Q: What are the two chains?

A: The target is adenosylcobinamide kinase from Eubacteriales, possibly a single domain of it, and the binder is a nanobody.

Target sequence: MQEIRFAEKNSGRIVLVTGGVRSGKSLFAEQLAASLANKVLYLATSEIRDQEMAIRVRSHQNRRPSNWSTIEEPIKIKEVIAAIGQEYQVVLLDCLTLFVANLMAKHGLMHETEDNSLSVIPEQENLIYQEIEQICRLLKTARATTIIVTNEVGWGIVPAYPVGRLFRDLVGKCNQIAASYSDEVYLLVAGLPVRIK

Starting binder sequence: QVQLVESGGGLVQAGGSLRLSCAASGFTGPIDMMGWYRQAPGKEREFVAAIFMDDGSSYYADSVKGRFTISRDNAKNTVYLQMNSLKPEDTAVYYCAVFIIERGGPPTTYRYWGQGTQVTVSS

Structure prediction before any mutation:
Amino acid sequence: MQEIRFAEKNSGRIVLVTGGVRSGKSLFAEQLAASLANKVLYLATSEIRDQEMAIRVRSHQNRRPSNWSTIEEPIKIKEVIAAIGQEYQVVLLDCLTLFVANLMAKHGLMHETEDNSLSVIPEQENLIYQEIEQICRLLKTARATTIIVTNEVGWGIVPAYPVGRLFRDLVGKCNQIAASYSDEVYLLVAGLPVRIK
Amino acid sequence: QVQLVESGGGLVQAGGSLRLSCAASGFTGPIDMMGWYRQAPGKEREFVAAIFMDDGSSYYADSVKGRFTISRDNAKNTVYLQMNSLKPEDTAVYYCAVFIIERGGPPTTYRYWGQGTQVTVSS
């Protein structure tokens, strides 16, 4: 009998790590990745465009084992995930928050009109939600465990500018999408992890 | 009972073309993604191409991008891999894969493999 050779649970998992600014989420995610595998890919969604970003990237590099790899890709995350195949046991995606900002820029959502308003249609927002969902679906088919770092930006001060408020809304929705595909979700509070899924 | 039936493999000279197909049957719900993986002797199985069945979004390994094209026929739950400009390093057993992603609670992904079809590219 040879109808299906193998039916199996996929070994890859998604772990979402969220929290506020300086909550300890990046350190927790790095420690979790190191505990799961020796061969980790650090996948950065930021470009090094200022000294603060360079310091963050360097600080991570200083903490990681020498056998970790780094890829910087602000937009083409699906292509990176598809290309890495079975090379890595763990992927640390840092971070979903900046990735949403990058997608907003790509889709022209970073401009305000002269009257301090946004010309945004639901179709543009849906492109961002669809991209996050497609990434999560692709990650669920990978063999690697993926740790996604994000931020609860909506828990902070409400920005004075409409684009800042839109960013909060988009990140909040994208976090819900990522969480729905995640096997585990951790909230970092004052350096302490709380498992909420 | 579920089945994956691969076809289209064979022997071809370098620079030639082959078209693989994989028909999926017996699945009671929608398939999320279908794809192709390959395994050369002494090597690990590696990703080649995948396509989401709902919207047709496709993804390729760097080694085949521009030469291979994946496509689907949703009415038949079938995917095709058009392989052009074949090279000896493309020689492998090609496996069809089906992915079903269950949502709700902790999401679970199930992967189903076909039996494989041999592709041999002679120099």

Both are numbered sequentially along the chain shown, not by an antibody scheme. Everything said here about structure or ranking comes from computation, and nothing has been measured.

Q: Where does the starting nanobody sit?

A: In the model, it covers a mostly helical face of the target. Binder D32 and D54 form salt bridges with target R137, F52 lies against R137 and L138, and Y59 meets K78. From CDR3, I101 reaches R137, K140 and Y181, while the end of the loop runs along the target's E8 to N10 stretch. The site is rich in lysine and arginine, with greasy patches between them.

Q: Start with G105S/T109I, both in CDR3. What do the old residues do?

A: G105 only just reaches target K197. T109 does more: it pairs backbone to backbone with N10, rests on N10 and K140, and its side chain hydrogen-bonds to the backbone of K140. The paired change is predicted to impair binding badly, so the starting design stays the best design so far. The model gives no reliable placement for S105 or I109. Isoleucine cannot make the side-chain hydrogen bond that threonine made, which may contribute, but the two changes are not separated.

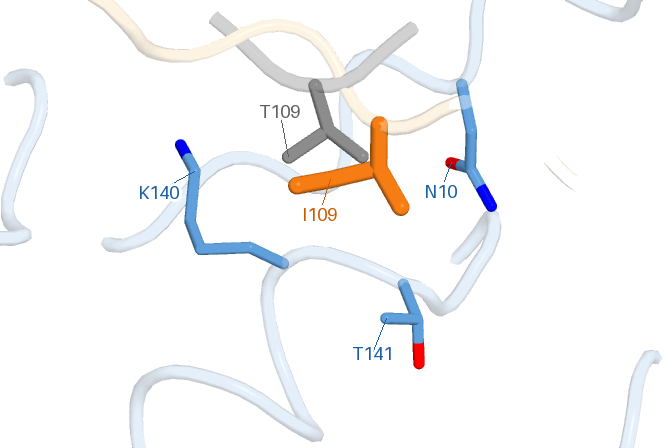
Close-up of T109I, with the old side chain in gray, the new one in orange, and target residues N10, K140 and T141 in blue. These views use one predicted model apiece and draw its polar contacts as dashes; some don't hold up in repeat predictions, and the text doesn't count them.

Q: Next is P107V, also in CDR3. What does the proline touch?

A: P107 lies against target Y181 and S182. With valine, the design ranks better and becomes the best design so far, so V107 is carried forward. V107 now rests on K140 and Y181. Elsewhere, binder M33 gains contact with R137 and L138, and D32 sits closer against R137. Valine is a compact greasy side chain that probably suits the ring of Y181 and the carbon chain of K140.

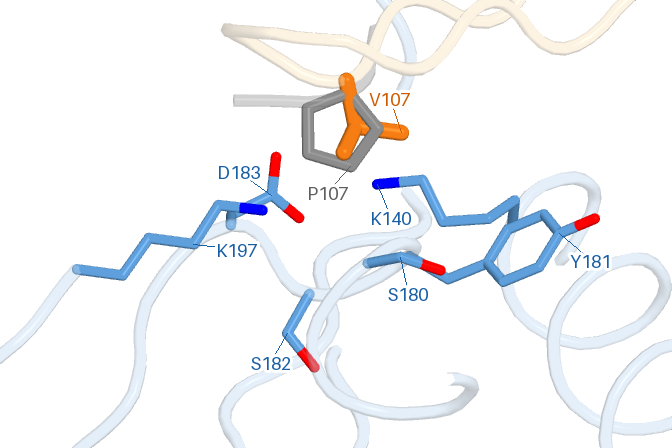
Close-up of P107V, with target residues K140, S180, Y181, S182, D183 and K197.

Q: What about G105D/V107M?

A: G105 still makes only marginal contact with target K197, and V107 covers K140 and Y181. The predicted effect of the pair is negative, and neither change is kept. D105 does form a salt bridge with K197, and M107 keeps Y181 while its backbone hydrogen-bonds to K140. However, D32 and M33 lose their packing against R137, and M33 also leaves L138. The new charge pair may not repay those losses, though the model cannot say which change is responsible.

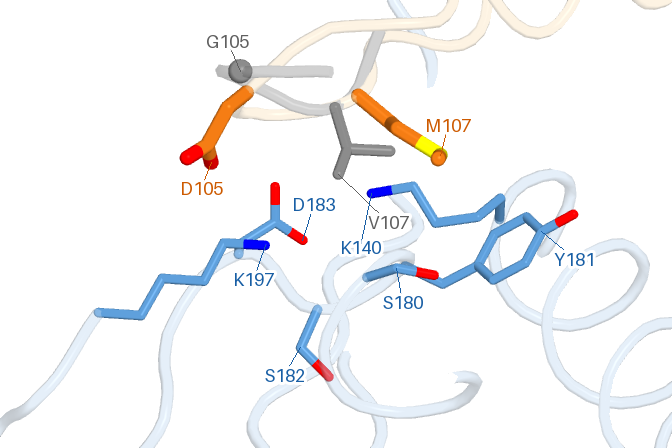
Close-up of V107M and G105D, with target residues K140, S180, Y181, S182, D183 and K197.

Q: Then F99Y, which adds one hydroxyl to a CDR3 ring?

A: F99 rests against target T141. The tyrosine design ranks worse, and F99 stays. Y99 still touches T141 and no other contact changes, so the contacts do not explain the drop. One possibility is that the added polar group is poorly accommodated there.

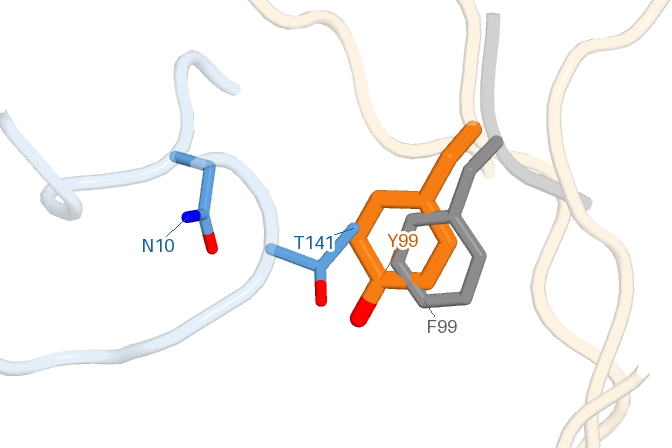
Close-up of F99Y, with target residues N10 and T141.

Q: D32W, in CDR1?

A: D32 holds target R137 with a salt bridge and also packs against it. With tryptophan, the modelled interaction gets much weaker, and the change is dropped. W32 has no dependable position in the model. Tryptophan is bulky and uncharged, so it cannot replace the salt bridge to R137, which is the likeliest reason for the loss.

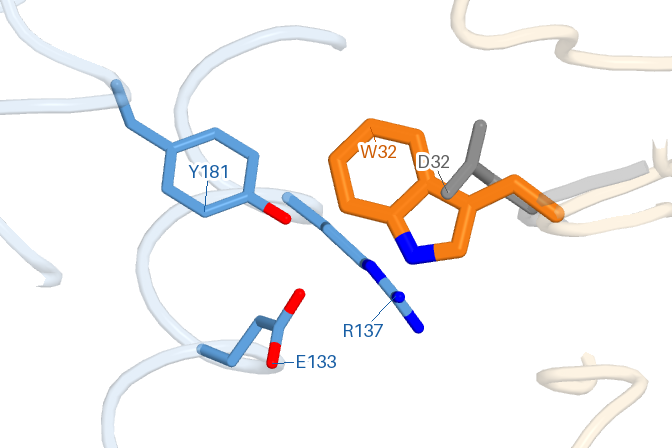
Close-up of D32W, with the variant laid onto the earlier design's pose and target residues E133, R137 and Y181.

Q: D55Y, in CDR2?

A: D55 hydrogen-bonds to target Q130 and Q134. The tyrosine design ranks far lower and is not carried forward. The binder settles in a different pose, where Y55 lies against K76 and both glutamine contacts are gone. A large aromatic ring probably does not fit where a small acid sat between polar partners.

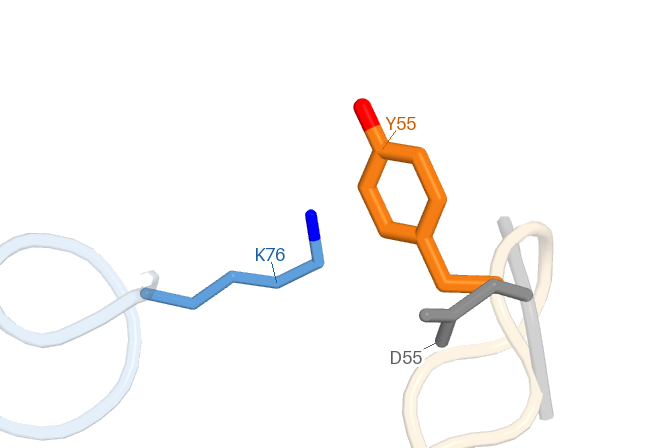
Close-up of D55Y, with the old binder laid onto the new pose and target residue K76.

Q: Back to CDR3 for V107S. What is at stake?

A: V107 provides the greasy contact with target K140 and Y181. Serine is predicted to impair binding, so valine remains. S107 actually gains hydrogen bonds, from its backbone to K140 and from its side chain to the backbone of S180, and it still touches Y181. Meanwhile D32 and M33 lose their packing on R137, and D55 loses Q130. The extra polar contacts seem not to make up for the lost greasy surface.

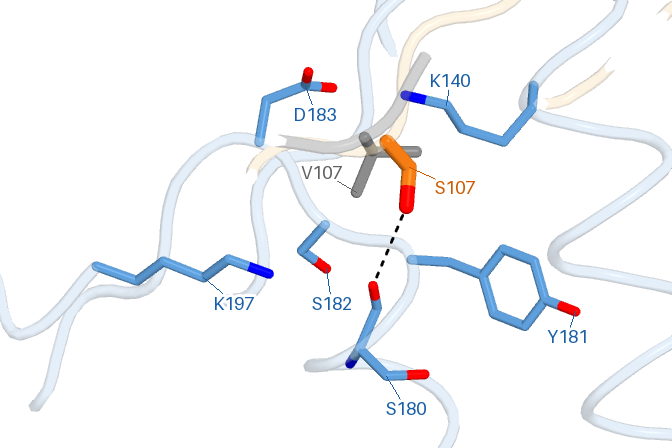
Close-up of V107S, with target residues K140, S180, Y181, S182, D183 and K197.

Q: I101A, which trims a CDR3 side chain?

A: I101 spans target R137, K140 and Y181. Once it is trimmed to alanine, the design ranks lower, and I101 is retained. A101 has no lasting contact with the target, and the whole pose shifts, with D32 and M33 again losing their packing on R137. Alanine is probably too small to fill the space isoleucine occupied.

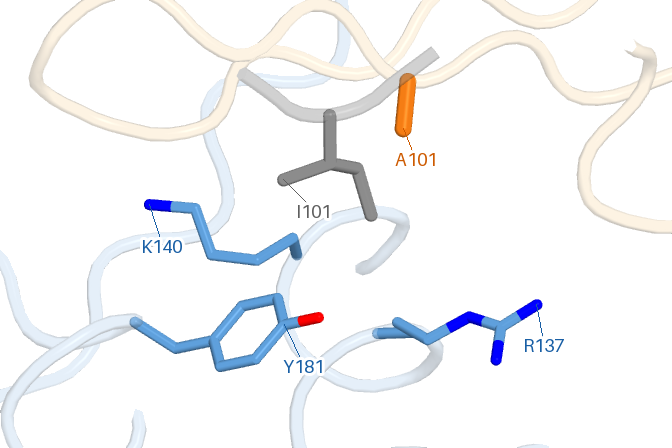
Close-up of I101A, with target residues R137, K140 and Y181.

Q: D32E keeps the charge and lengthens the side chain. How does that go?

A: D32 is again the salt-bridge partner of target R137. The predicted effect is close to neutral, so the best design so far keeps aspartate. E32 preserves the salt bridge but not the packing on R137. M33 loses R137 and L138, while F52 gains L138 and Y59 gains A82. Keeping the negative charge is the likely reason so little changes.

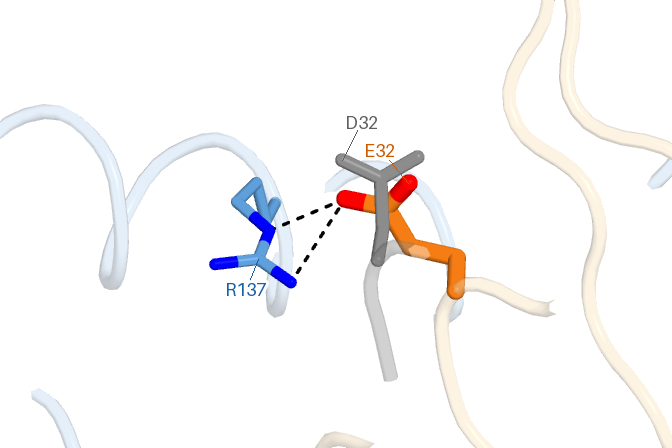
Close-up of D32E, with target residue R137.

Q: D55A/Y112F pairs CDR2 with CDR3. What do those residues do?

A: D55 hydrogen-bonds to target Q130 and Q134, and Y112 covers I4. Together the changes leave the design ranking far worse, and both are discarded. Neither new residue is placed with any confidence. Alanine cannot make aspartate's side-chain hydrogen bonds, which may matter, but the pair does not show which change does the harm.

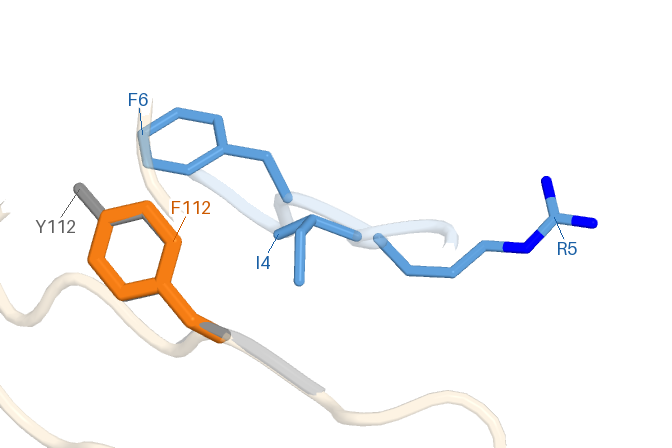
Close-up of Y112F, with the variant laid onto the earlier design's pose and target residues I4, R5 and F6.

Q: And D55T/G105A?

A: The starting point is the same D55, bonded to target Q130 and Q134, along with G105 at the edge of K197. This design ranks level with the best design so far and does not replace it. The pose is different: T55 grazes K76, and A105 has no lasting contact. The contacts do not explain why the ranking holds up, and the two changes cannot be judged separately.

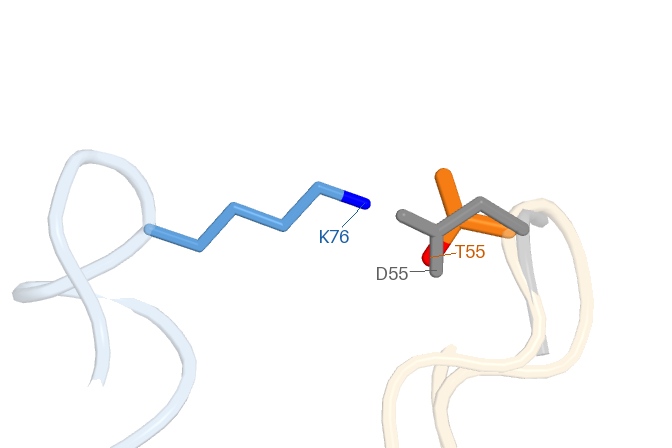
Close-up of D55T, with the old binder laid onto the new pose and target residue K76.

Q: S58A/G105M?

A: S58, in CDR2, has no steady contact with the target, and G105 is still only skimming K197. The pair is predicted to improve binding, so both A58 and M105 are carried forward. M105 now lies along K197, and neighbouring G104 gains backbone hydrogen bonds to S180 and K197, while R103 loses its bond to S180. A58 touches nothing, so the visible gains are around M105, whose long, flexible side chain can cover the carbon chain of a lysine. The changes were not tested apart, so that credit is tentative.

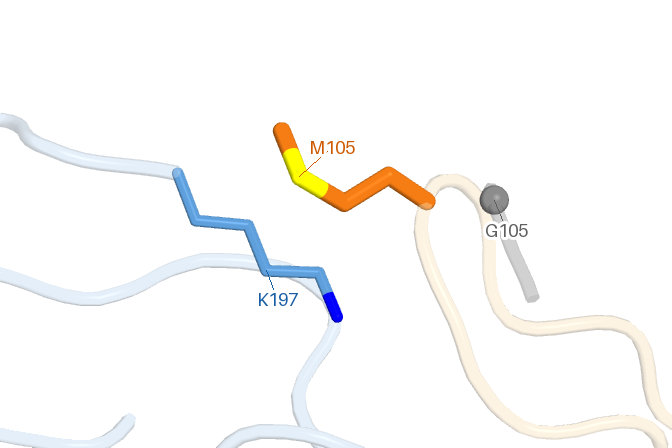
Close-up of G105M, with target residue K197.

Q: Y59L, in CDR2?

A: Y59 hydrogen-bonds to target K78 and lies against K78 and E79. With leucine, the modelled interaction gets stronger, and L59 joins the best design so far. The hydrogen bond is gone, but L59 reaches K78, E79, A82 and L138, and D55 adds packing on Q130. A82 and L138 are greasy, so leucine probably suits this patch better than a ring with a polar tip.

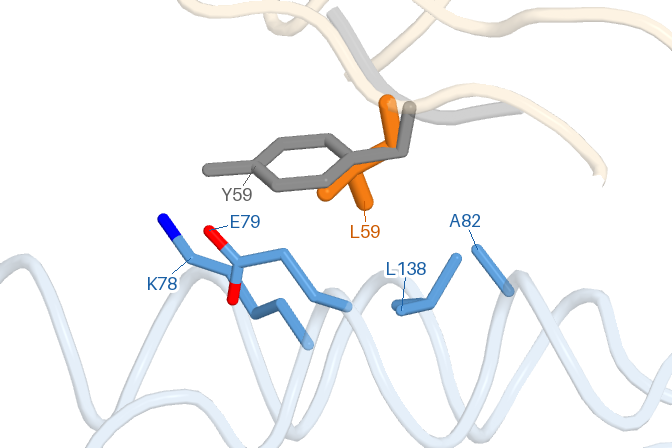
Close-up of Y59L, with target residues K78, E79, A82 and L138.

Q: F52T, close by in CDR2?

A: F52 rests on target K78 and Q134. The threonine design ranks far lower, and phenylalanine stays. The binder moves to another pose, in which T52 meets K76 instead. Threonine is much smaller and more polar, so it probably cannot supply the broad contact that the ring gives.

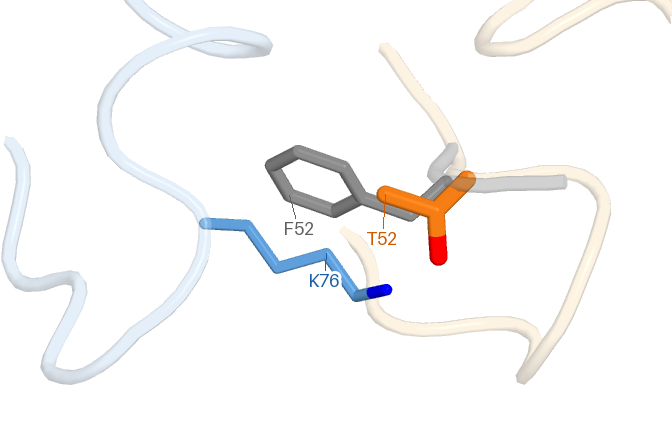
Close-up of F52T, with the old binder laid onto the new pose and target residue K76.

Q: R111Q, near the end of CDR3?

A: In the best design so far, R111 no longer bridges to E8 as it did at the start. Its side chain hydrogen-bonds to the backbone of target T141 and packs there. Glutamine makes almost no difference to the ranking, so R111 is kept. Q111 turns to E8, and Q115 gains contact with R5, while R45 loses its backbone hydrogen bond to Q86 and D62 leaves A83. These gains and losses may roughly cancel.

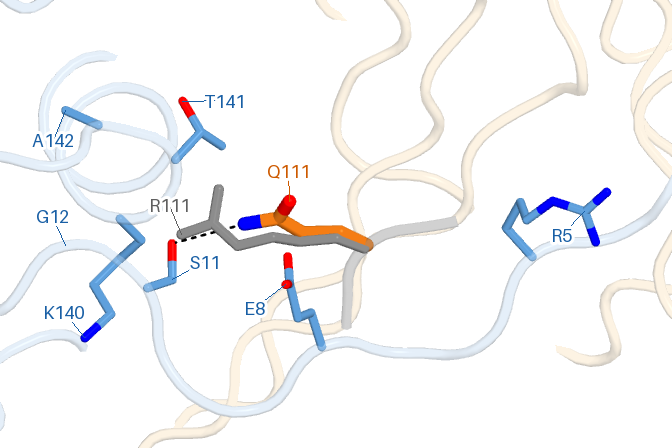
Close-up of R111Q, with target residues R5, E8, S11, G12, K140, T141 and A142.

Q: Which design finishes on top?

A: The one carrying P107V, S58A, G105M and Y59L. It is predicted to rank far better than the start, with a confidently modelled interface.

Final binder sequence: QVQLVESGGGLVQAGGSLRLSCAASGFTGPIDMMGWYRQAPGKEREFVAAIFMDDGSALYADSVKGRFTISRDNAKNTVYLQMNSLKPEDTAVYYCAVFIIERGMPVTTYRYWGQGTQVTVSS

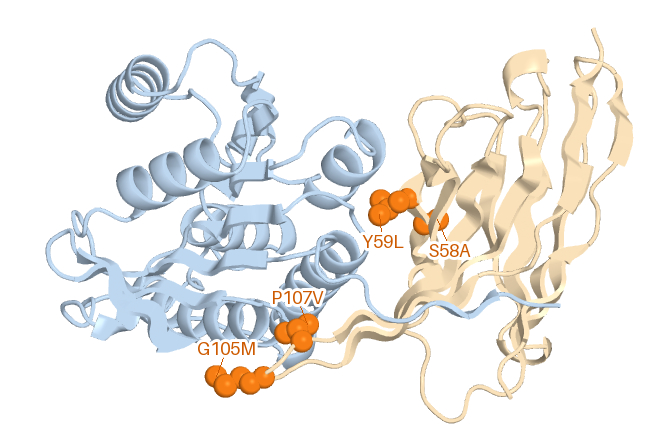
The whole final complex, with the target in pale blue, the binder in pale orange, and the side chains that differ from the start as orange spheres.

Q: So what does this target want from a binder?

A: The predictions favor greasy side chains matched to its patches, with acids facing its arginine. At 59, leucine suits K78, A82 and L138. At 52, a large aromatic ring looks important, since threonine loses the pose. At 101, isoleucine fills space beside R137, K140 and Y181 that alanine leaves empty. At 107, valine beats both proline and serine; methionine did poorly, but only alongside G105D.

Position 32 needs a negative charge for R137: aspartate and glutamate rank alike, while tryptophan fails. At 55, aspartate is the safe choice for Q130 and Q134, and tyrosine is one to avoid. Threonine held level there only in another pose and with a second change. At 99, plain phenylalanine is preferred to tyrosine.

Position 105 appears to welcome a long, greasy methionine over K197, though it was only tried with S58A. Position 111 tolerates arginine or glutamine. T109 and Y112 were changed only in pairs that failed, so leaving them alone is caution, not a proven rule. Above all, a new hydrogen bond or salt bridge is no guarantee of a better ranking here if packing around R137 is lost in exchange.